# Recognizing a polar helix on a Nif11 domain-containing protein

A surface that mixes acids, a lysine, amides and exposed nonpolar groups poses a problem of exchange: polar groups give up water on binding and need new partners, while nonpolar groups need a complementary shape. Here an antibody Fv faces such a site on a Nif11 domain-containing protein from Bacteroidota. All structures and outcomes described are model predictions, not experimental results.

Target sequence: MVEVFKTNVKYQEEANGIIDHIRNAFDGYDANFDLEDCDKILRVCSQTKKIDAESIIKIVQNSGFDAEVLDEDTKILTSGFSDIKSDLIILTTSLSFLVL

Starting Fv: VH: EVQLLESGGGLVQPGGSLRLSCAASGFTISSYEMSWVRQAPGKGLEWVSSILSNGGSIYYADSVKGRFTISRDNSKNTLYLQMNSLRAEDTAVYYCARASDPASSGSNEMDVWGQGTTVTVSS VL: QAVLTQPASLSASPGASASLTCTLRSGISVGFNQIYWYQQKPGSPPQYLLRYFSDSRKQQGSGVPSRFSGSKDASANAGILLISGLQSEDEADYYCMIWHDLKYVFGGGTKLTVL

Modelled complex:
């Protein structure tokens, strides 16, 4: 199970601290950041549990940053960290591109 | 006007049970994280339990885990604390507090408090 | 080993400043935690004052005078509540709070006396 968040985390040291908070708070969660993404993507996953997005947002906020759950259309465009393929954009011709 | 009103406190013997209520007005409790915080006579504040706005995330202080149960009834706009196996150290004023809505600002402050209800656990 | 440690009491004169400290336990860095502050007067529930993470990430509670401010002392691993221009109504108990490991934790409180 996976949840993806847009953040404003800037530096890897801060990202590592947030990852540590998430792992300490939740047995079975794993997390990583894609700080090269313009949205500073946080991905949180668990093999067996639903992701408690509300608590993840609180962890990020109490670490001095912001987080929000990405919408489904944005998640499709940013599927996989650093996986930006031009061909994927062609397959997603939905209304979400018009709103940009 | 945003308000919280606790009730259900009283005198109870050790090992007894009590259910506290916190009636909310001026806002919808299901949109907010709600908490219970207690204060023993002449002592500081101690967080007891919280229920997050999604209703599925519930947290307890270690001192009450397994004995207390937080819940809410959205149709009555009311928060509850069921207290079982009460001990003398549970004697306190119990406050209901509205913690922040993570979606609106990410604030974790307890920005609205009730007046409190007194629980005395004594033989 | 309390998670948050506050001095039990502090006295200061009207018009002066008071600096209230909230020291985090070793292993919990003040630099990575939002510090929340509450005021409580006798017979009343606590009231939210402010939160402080950094100068760019802080918030004053509604109706809280600007003479209340937050800061941090990284060398002491402590949050600080500064009250300038002390008034007699500032005499109260002051609590710091953090949210850590999915739990709220309060300090033991500081009784501020305005002489």
């Amino acid at each position: 199970m996976v949840e993806v968040f847009k953040t404003n985390v800037k530096y890897q040291e801060e990202a590592n601290g947030i990852i540590d908070h998430i792992r300490n708070a939740f047995d079975g969660y794993d997390a990583n950041f894609d700080l090269e993404d313009c949205d500073k993507i946080l991905r949180v996953c668990s093999q067996t549990k639903k992701i408690d997005a509300e608590s993840i947002i609180k962890i990020v906020q109490n670490s001095g940053f912001d987080a929000e759950v990405l919408d489904e259309d944005t998640k499709i465009l940013t599927s996989g960290f650093s996986d930006i393929k031009s061909d994927l954009i062609i397959l997603t011709t939905s209304l979400s591109f018009l709103v940009l | 006007e945003v308000q919280l009103l606790e009730s259900g406190g009283g005198l109870v013997q050790p090992g007894g049970s009590l259910r506290l209520s916190c009636a909310a007005s001026g806002f919808t409790i299901s949109s907010y994280e709600m908490s219970w915080v207690r204060q023993a006579p002449g002592k500081g504040l101690e967080w007891v339990s919280s229920i997050l706005s999604n209703g599925g995330s519930i947290y307890y202080a270690d001192s009450v885990k397994g004995r207390f149960t937080i819940s809410r009834d959205n149709s009555k706009n009311t928060l509850y604390l069921q207290m079982n196996s009460l001990r003398a150290e549970d004697t306190a004023v119990y406050y209901c507090a509205r913690a922040s809505d993570p979606a609106s600002s990410g604030s974790n402050e307890m920005d609205v408090w009730g007046q409190g209800t007194t629980v005395t656990v004594s033989s | 080993q309390a998670v948050l440690t506050q001095p039990a009491s502090l006295s200061a004169s009207p018009g002066a400043s008071a600096s209230l400290t909230c020291t985090l336990r070793s292993g919990i860095s003040v630099g990575f935690n939002q510090i929340y502050w509450y005021q409580q007067k006798p017979g009343s529930p606590p009231q939210y004052l402010l939160r402080y993470f950094s100068d760019s990430r802080k918030q004053q509670g509604s109706g809280v005078p600007s003479r209340f401010s937050g800061s941090k002392d990284a060398s002491a691993n402590a949050g600080i509540l500064l009250i300038s221009g002390l008034q007699s109504e500032d005499e109260a108990d002051y609590y710091c709070m953090i949210w850590h490991d999915l739990k709220y934790v309060f300090g033991g409180g500081t009784k501020l006396t305005v002489l």

Numbering is sequential along each chain, and binder residues are marked heavy or light. Initially, heavy CDR-H2 meets target Asp52, Glu54 and Ser55 around the start of a helix. Both chains converge on target Lys58, which forms a salt bridge with heavy Glu33, and on target Asn62. The light chain also covers the target's Gly64–Asp66 loop and a patch formed by Ala25 and Phe26.

## The nonpolar patch and the acidic flanks

In the presence of light D101K, predicted binding appears essentially unaffected. The CDR-L3 aspartate only grazes target Asn24 and Ala25, and lysine finds no lasting partner, so charge seems to matter little here. The starting design remains the current lead.

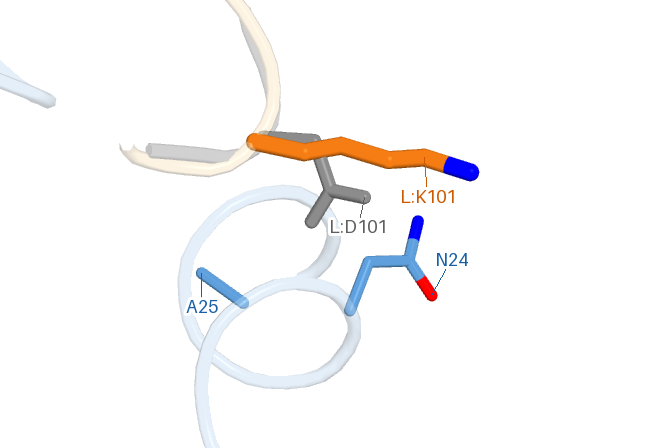
Light D101K near target Asn24 and Ala25, with the old side chain gray, the new one orange and target residues blue. Each close-up shows one of several predicted models, with close polar atoms joined by dashes; the text goes by what most predictions agree on, which may be fewer bonds.

According to the prediction, the heavy L52Q/light L102F design binds far worse than the current lead. Heavy Leu52 ordinarily rests against target Glu54, and light Leu102 against target Ala25 and Phe26. The mutant cannot be placed reliably on the target, so its contacts are unknown, and neither mutation can be blamed separately.

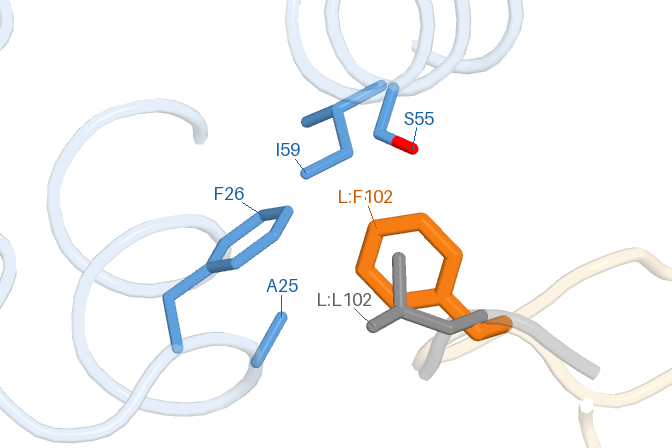
Light L102F with target Ala25, Phe26, Ser55 and Ile59.

For light R57L, the computed verdict is weaker binding. The CDR-L2 arginine lies along target Gly64 and Phe65, hydrogen-bonds to their backbone and forms a salt bridge with target Asp66. Leucine retains only the packing against Gly64, suggesting that the guanidinium group supplies much of this position's value.

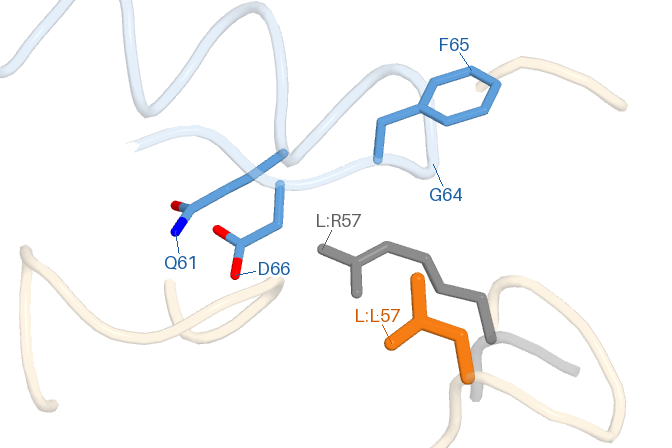
Light R57L with target Gln61, Gly64, Phe65 and Asp66.

With heavy N54R, modelled binding appears about the same. Asparagine and arginine both make a backbone hydrogen bond to target Glu54, and the added positive charge finds no salt bridge. Heavy Glu33 now lies near that same target acid, a like-charge approach with no evident net cost.

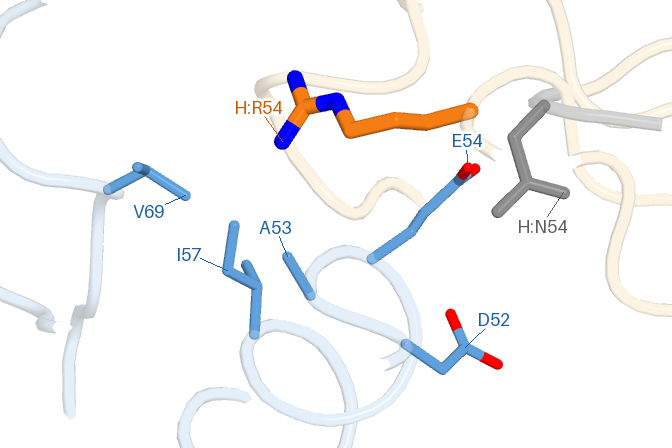
Heavy N54R with target Asp52, Ala53, Glu54, Ile57 and Val69.

The light R57Y/L102T design is predicted to bind far worse than the current lead, and no dependable complex emerges. Tyrosine cannot reproduce the arginine's salt bridge to target Asp66, and threonine offers less nonpolar surface than leucine to target Ala25 and Phe26. Either loss could contribute.

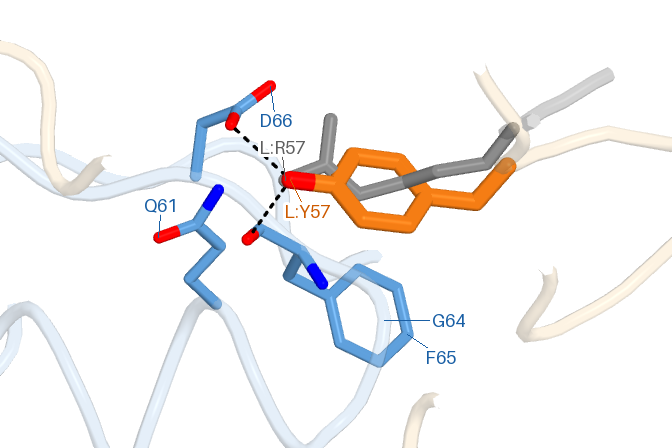
Light R57Y with target Gln61, Gly64, Phe65 and Asp66.

## Along the helix and its margins

For heavy G106P, computed binding is essentially unchanged. The CDR-H3 glycine merely brushes target Gln61, whereas proline packs against target Ile57 and Gln61 and makes a backbone hydrogen bond to the latter. The added contact brings no clear advantage, and the mutation is not kept.

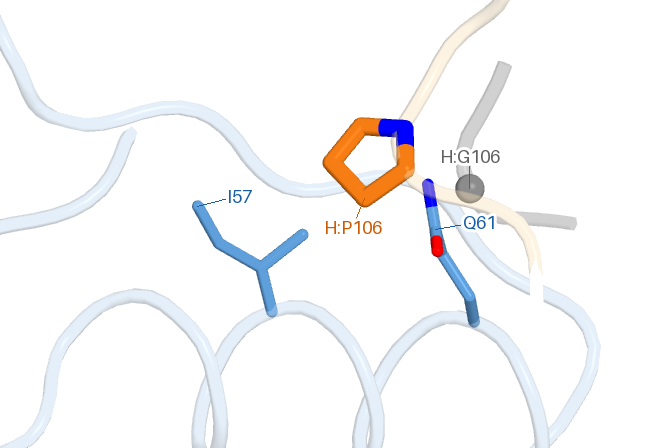
Heavy G106P with target Ile57 and Gln61.

In the presence of heavy S57T/light L102I, predicted binding appears diminished. Threonine packs against target Asp52 where serine makes a hydrogen bond, and isoleucine keeps target Phe26 but loses Ala25. Backbone hydrogen bonds from heavy Ser53 and Asn54 to target Glu54 disappear, as does the bond from light Tyr104 to target Lys58. Both new side chains branch at the beta carbon, which may disturb the fit, but their effects cannot be separated.

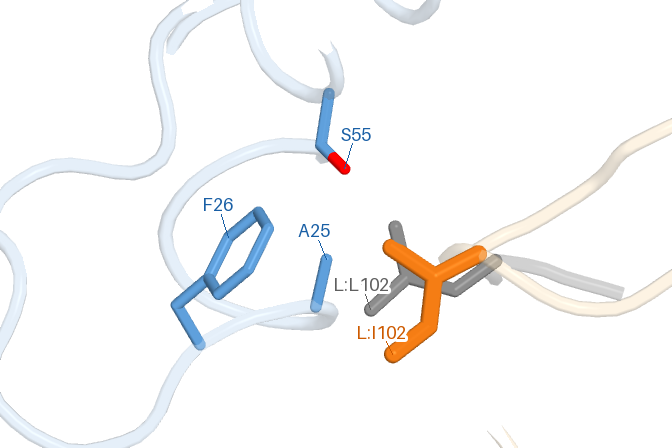
Light L102I with target Ala25, Phe26 and Ser55.

By the prediction, heavy S53I binds much as the current lead does. Isoleucine preserves the backbone hydrogen bond to target Glu54 but gives up the hydroxyl's bond, and heavy Asn108 stops packing against target Lys58. This particular hydroxyl seems dispensable.

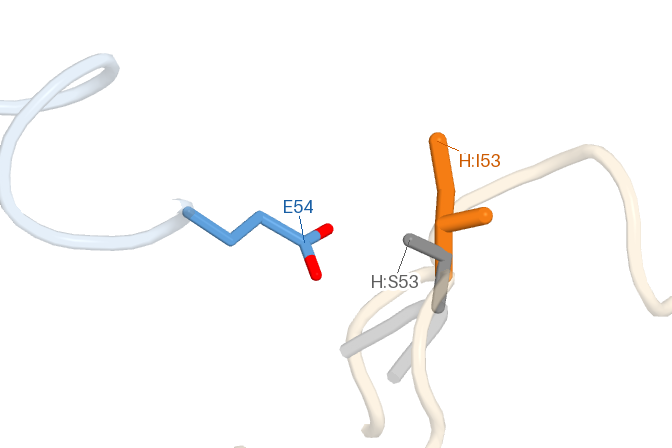
Heavy S53I with target Glu54.

For light F53L/Y104K, the prediction is weakened binding. Leucine reaches only target Gly64, where phenylalanine also covers Ser63. The new lysine loses the tyrosine's hydrogen bond to target Lys58 and holds no stable contact, while heavy Asn108 again loses its packing there. A positive charge near Lys58 is plausibly unfavorable, although this design does not isolate it.

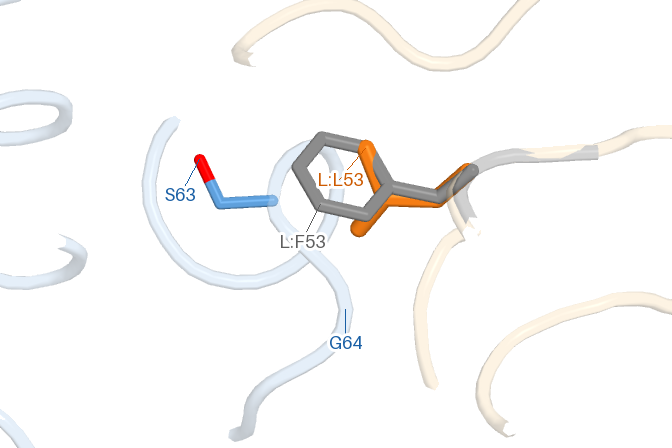
Light F53L with target Ser63 and Gly64, the old binder superimposed on the new pose.

With heavy G106V, modelled binding appears largely unaffected. In place of glycine's glancing contact, valine packs against target Ile57 and Lys58 and makes a backbone hydrogen bond to target Gln61. As with proline, filling this space yields no net gain, and the starting design is still the current lead.

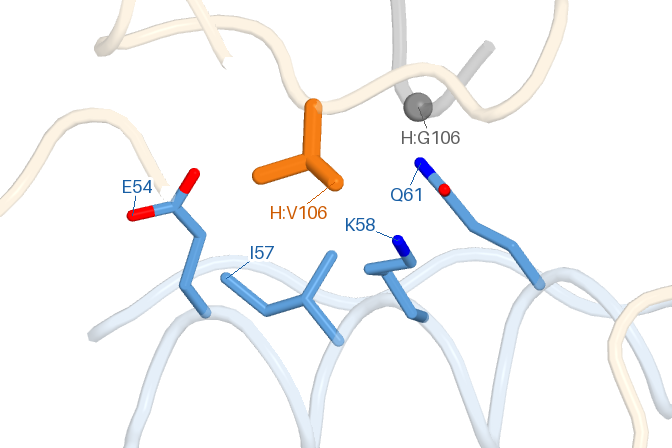
Heavy G106V with target Glu54, Ile57, Lys58 and Gln61, the old binder superimposed on the new pose.

## The polar face from target Asp52 to Asn62

According to the prediction, heavy L52S binds better than the current lead and so replaces it. Leucine only packs against target Glu54, whereas serine hydrogen-bonds to it. The neighboring contacts reorganize: heavy Ser57 gains side-chain and backbone bonds to that glutamate, while heavy Ser53 loses its bonds and heavy Asn54 its backbone bond. Light Tyr104 also gains packing against target Lys58. A small hydroxyl probably suits the carboxylate better than a hydrocarbon does, replacing some of the water it sheds.

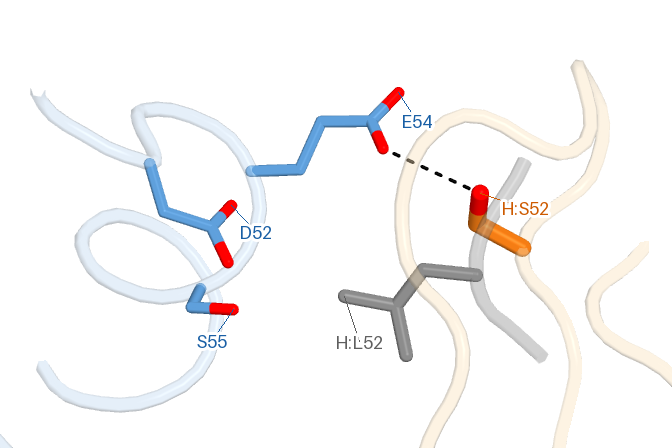
Heavy L52S with target Asp52, Glu54 and Ser55.

For heavy S57K, computed binding is greatly weakened relative to the current lead. The serine now hydrogen-bonds to both target Asp52 and Glu54. Lysine complements their charge but may be too long to fit where the hydroxyl does; with no trustworthy model of the complex, that remains an inference.

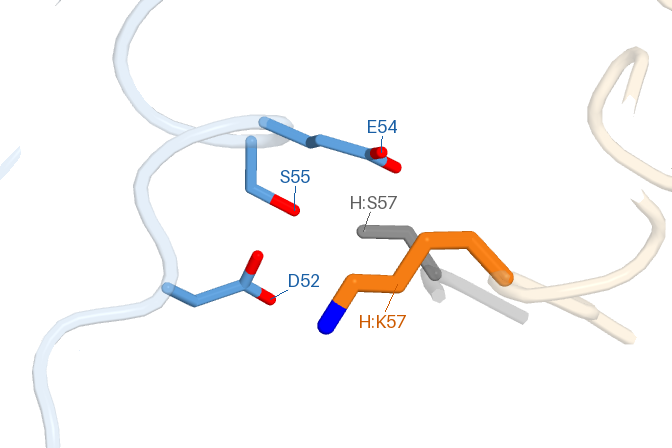
Heavy S57K with target Asp52, Glu54 and Ser55.

In the presence of light Q34R, predicted binding appears sharply diminished. This CDR-L1 position keeps its backbone-to-backbone hydrogen bond with target Asn62 but loses the glutamine's packing there. Across the interface, heavy Asn54 and Ser57 lose hydrogen bonds to target Glu54, although heavy Tyr59 gains one to target Asp52. The larger, charged side chain may shift how the whole Fv sits.

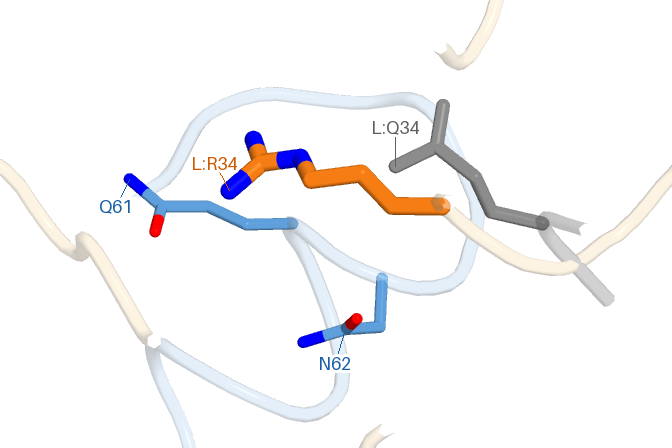
Light Q34R with target Gln61 and Asn62.

The heavy Y59R design is expected to bind far worse than the current lead. Tyrosine hydrogen-bonds to target Ser55 and packs against both Ser55 and Lys58. Arginine would remove the ring and bring positive charge near that lysine, a plausible penalty, though the mutant's binding geometry is unresolved.

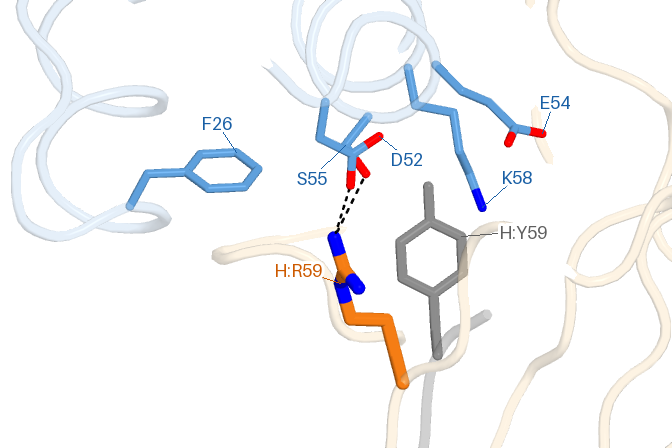
Heavy Y59R with target Phe26, Asp52, Glu54, Ser55 and Lys58.

## Around target Lys58 and Gln61

For heavy G55S/G106S, the computed verdict is improved binding, and both mutations join the current lead. Heavy position 55 has no persistent target contact before or after, and heavy position 106 still only skims target Gln61 and Asp66. Heavy Asn108 even loses its hydrogen bond to target Asn62. The contacts do not explain the gain, and neither serine can be credited alone.

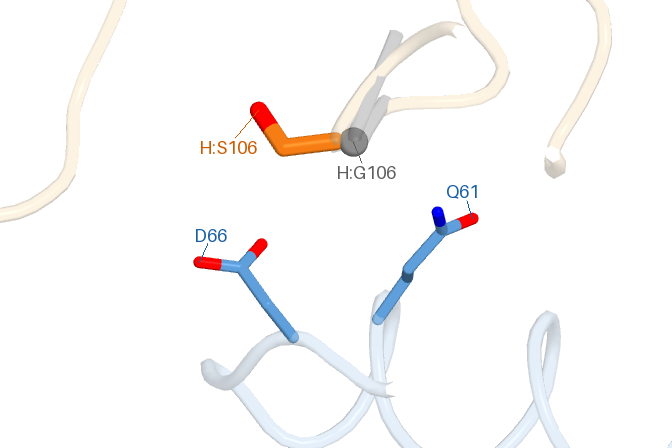
Heavy G106S with target Gln61 and Asp66.

With light Y104W, modelled binding appears enhanced, making this design the current lead. Tryptophan surrenders tyrosine's hydrogen bond to target Lys58 but packs across both Lys58 and Asn62. Light Phe32 gains packing against target Glu13, and light Phe53 against target Phe65, while light Arg57 loses its bond to the Phe65 backbone. The broader packing seems to outweigh the lost hydrogen bonds, consistent with an indole's ability to lie against a lysine side chain.

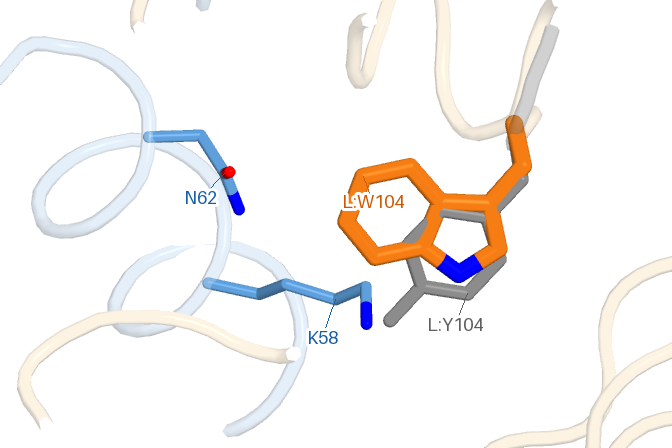
Light Y104W with target Lys58 and Asn62.

According to the prediction, heavy Y59F binds worse than the current lead. Removing the hydroxyl eliminates the hydrogen bond to target Ser55, and the ring now makes only faint contact with Ser55 and Lys58. Heavy Ser57 also loses its backbone bond to target Glu54. The hydroxyl probably holds the ring in place, and tyrosine is retained.

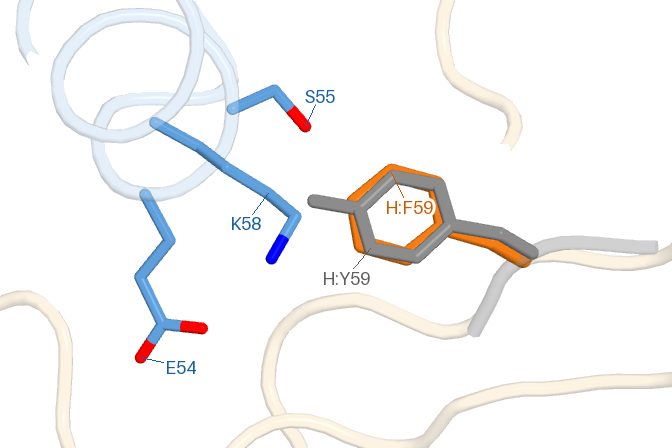
Heavy Y59F with target Glu54, Ser55 and Lys58.

## The interface as a whole

The best design overall carries heavy L52S/G55S/G106S and light Y104W. It is predicted to bind far better than the starting Fv, with a confidently modelled interface.

Final Fv: VH: EVQLLESGGGLVQPGGSLRLSCAASGFTISSYEMSWVRQAPGKGLEWVSSISSNSGSIYYADSVKGRFTISRDNSKNTLYLQMNSLRAEDTAVYYCARASDPASSSSNEMDVWGQGTTVTVSS VL: QAVLTQPASLSASPGASASLTCTLRSGISVGFNQIYWYQQKPGSPPQYLLRYFSDSRKQQGSGVPSRFSGSKDASANAGILLISGLQSEDEADYYCMIWHDLKWVFGGGTKLTVL

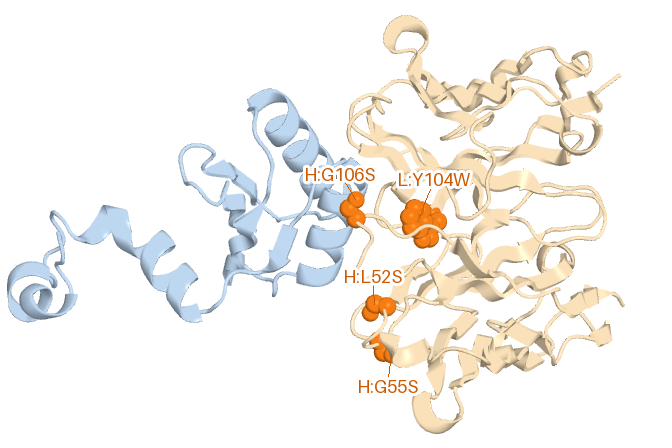
The final complex, with the target pale blue, the binder pale orange and side chains that differ from the start as orange spheres.

At target Asp52 and Glu54, the predictions favor compact, neutral hydrogen-bond donors: heavy Ser52 and Ser57, accompanied by heavy Asn54. Around target Lys58, the favored arrangement combines the heavy Glu33 salt bridge and heavy Asn108 hydrogen bond with aromatic packing from light Trp99, light Trp104 and heavy Tyr59, whose hydroxyl engages target Ser55.

Farther along, they favor keeping light Gln34, which meets target Asn62 alongside light Tyr36, and light Arg57 against the target's Gly64–Asp66 loop. Light Phe53 and Leu102 supply nonpolar packing, although the evidence for keeping them comes only from paired mutations.

The predictions disfavor long cationic side chains at heavy 57, heavy 59 and light 34, and the removal of the light Arg57 guanidinium or heavy Tyr59 hydroxyl. Extra nonpolar contact at heavy 106 offers no evident benefit. This site appears to reward well-placed donors and rings more than simple opposition of charge.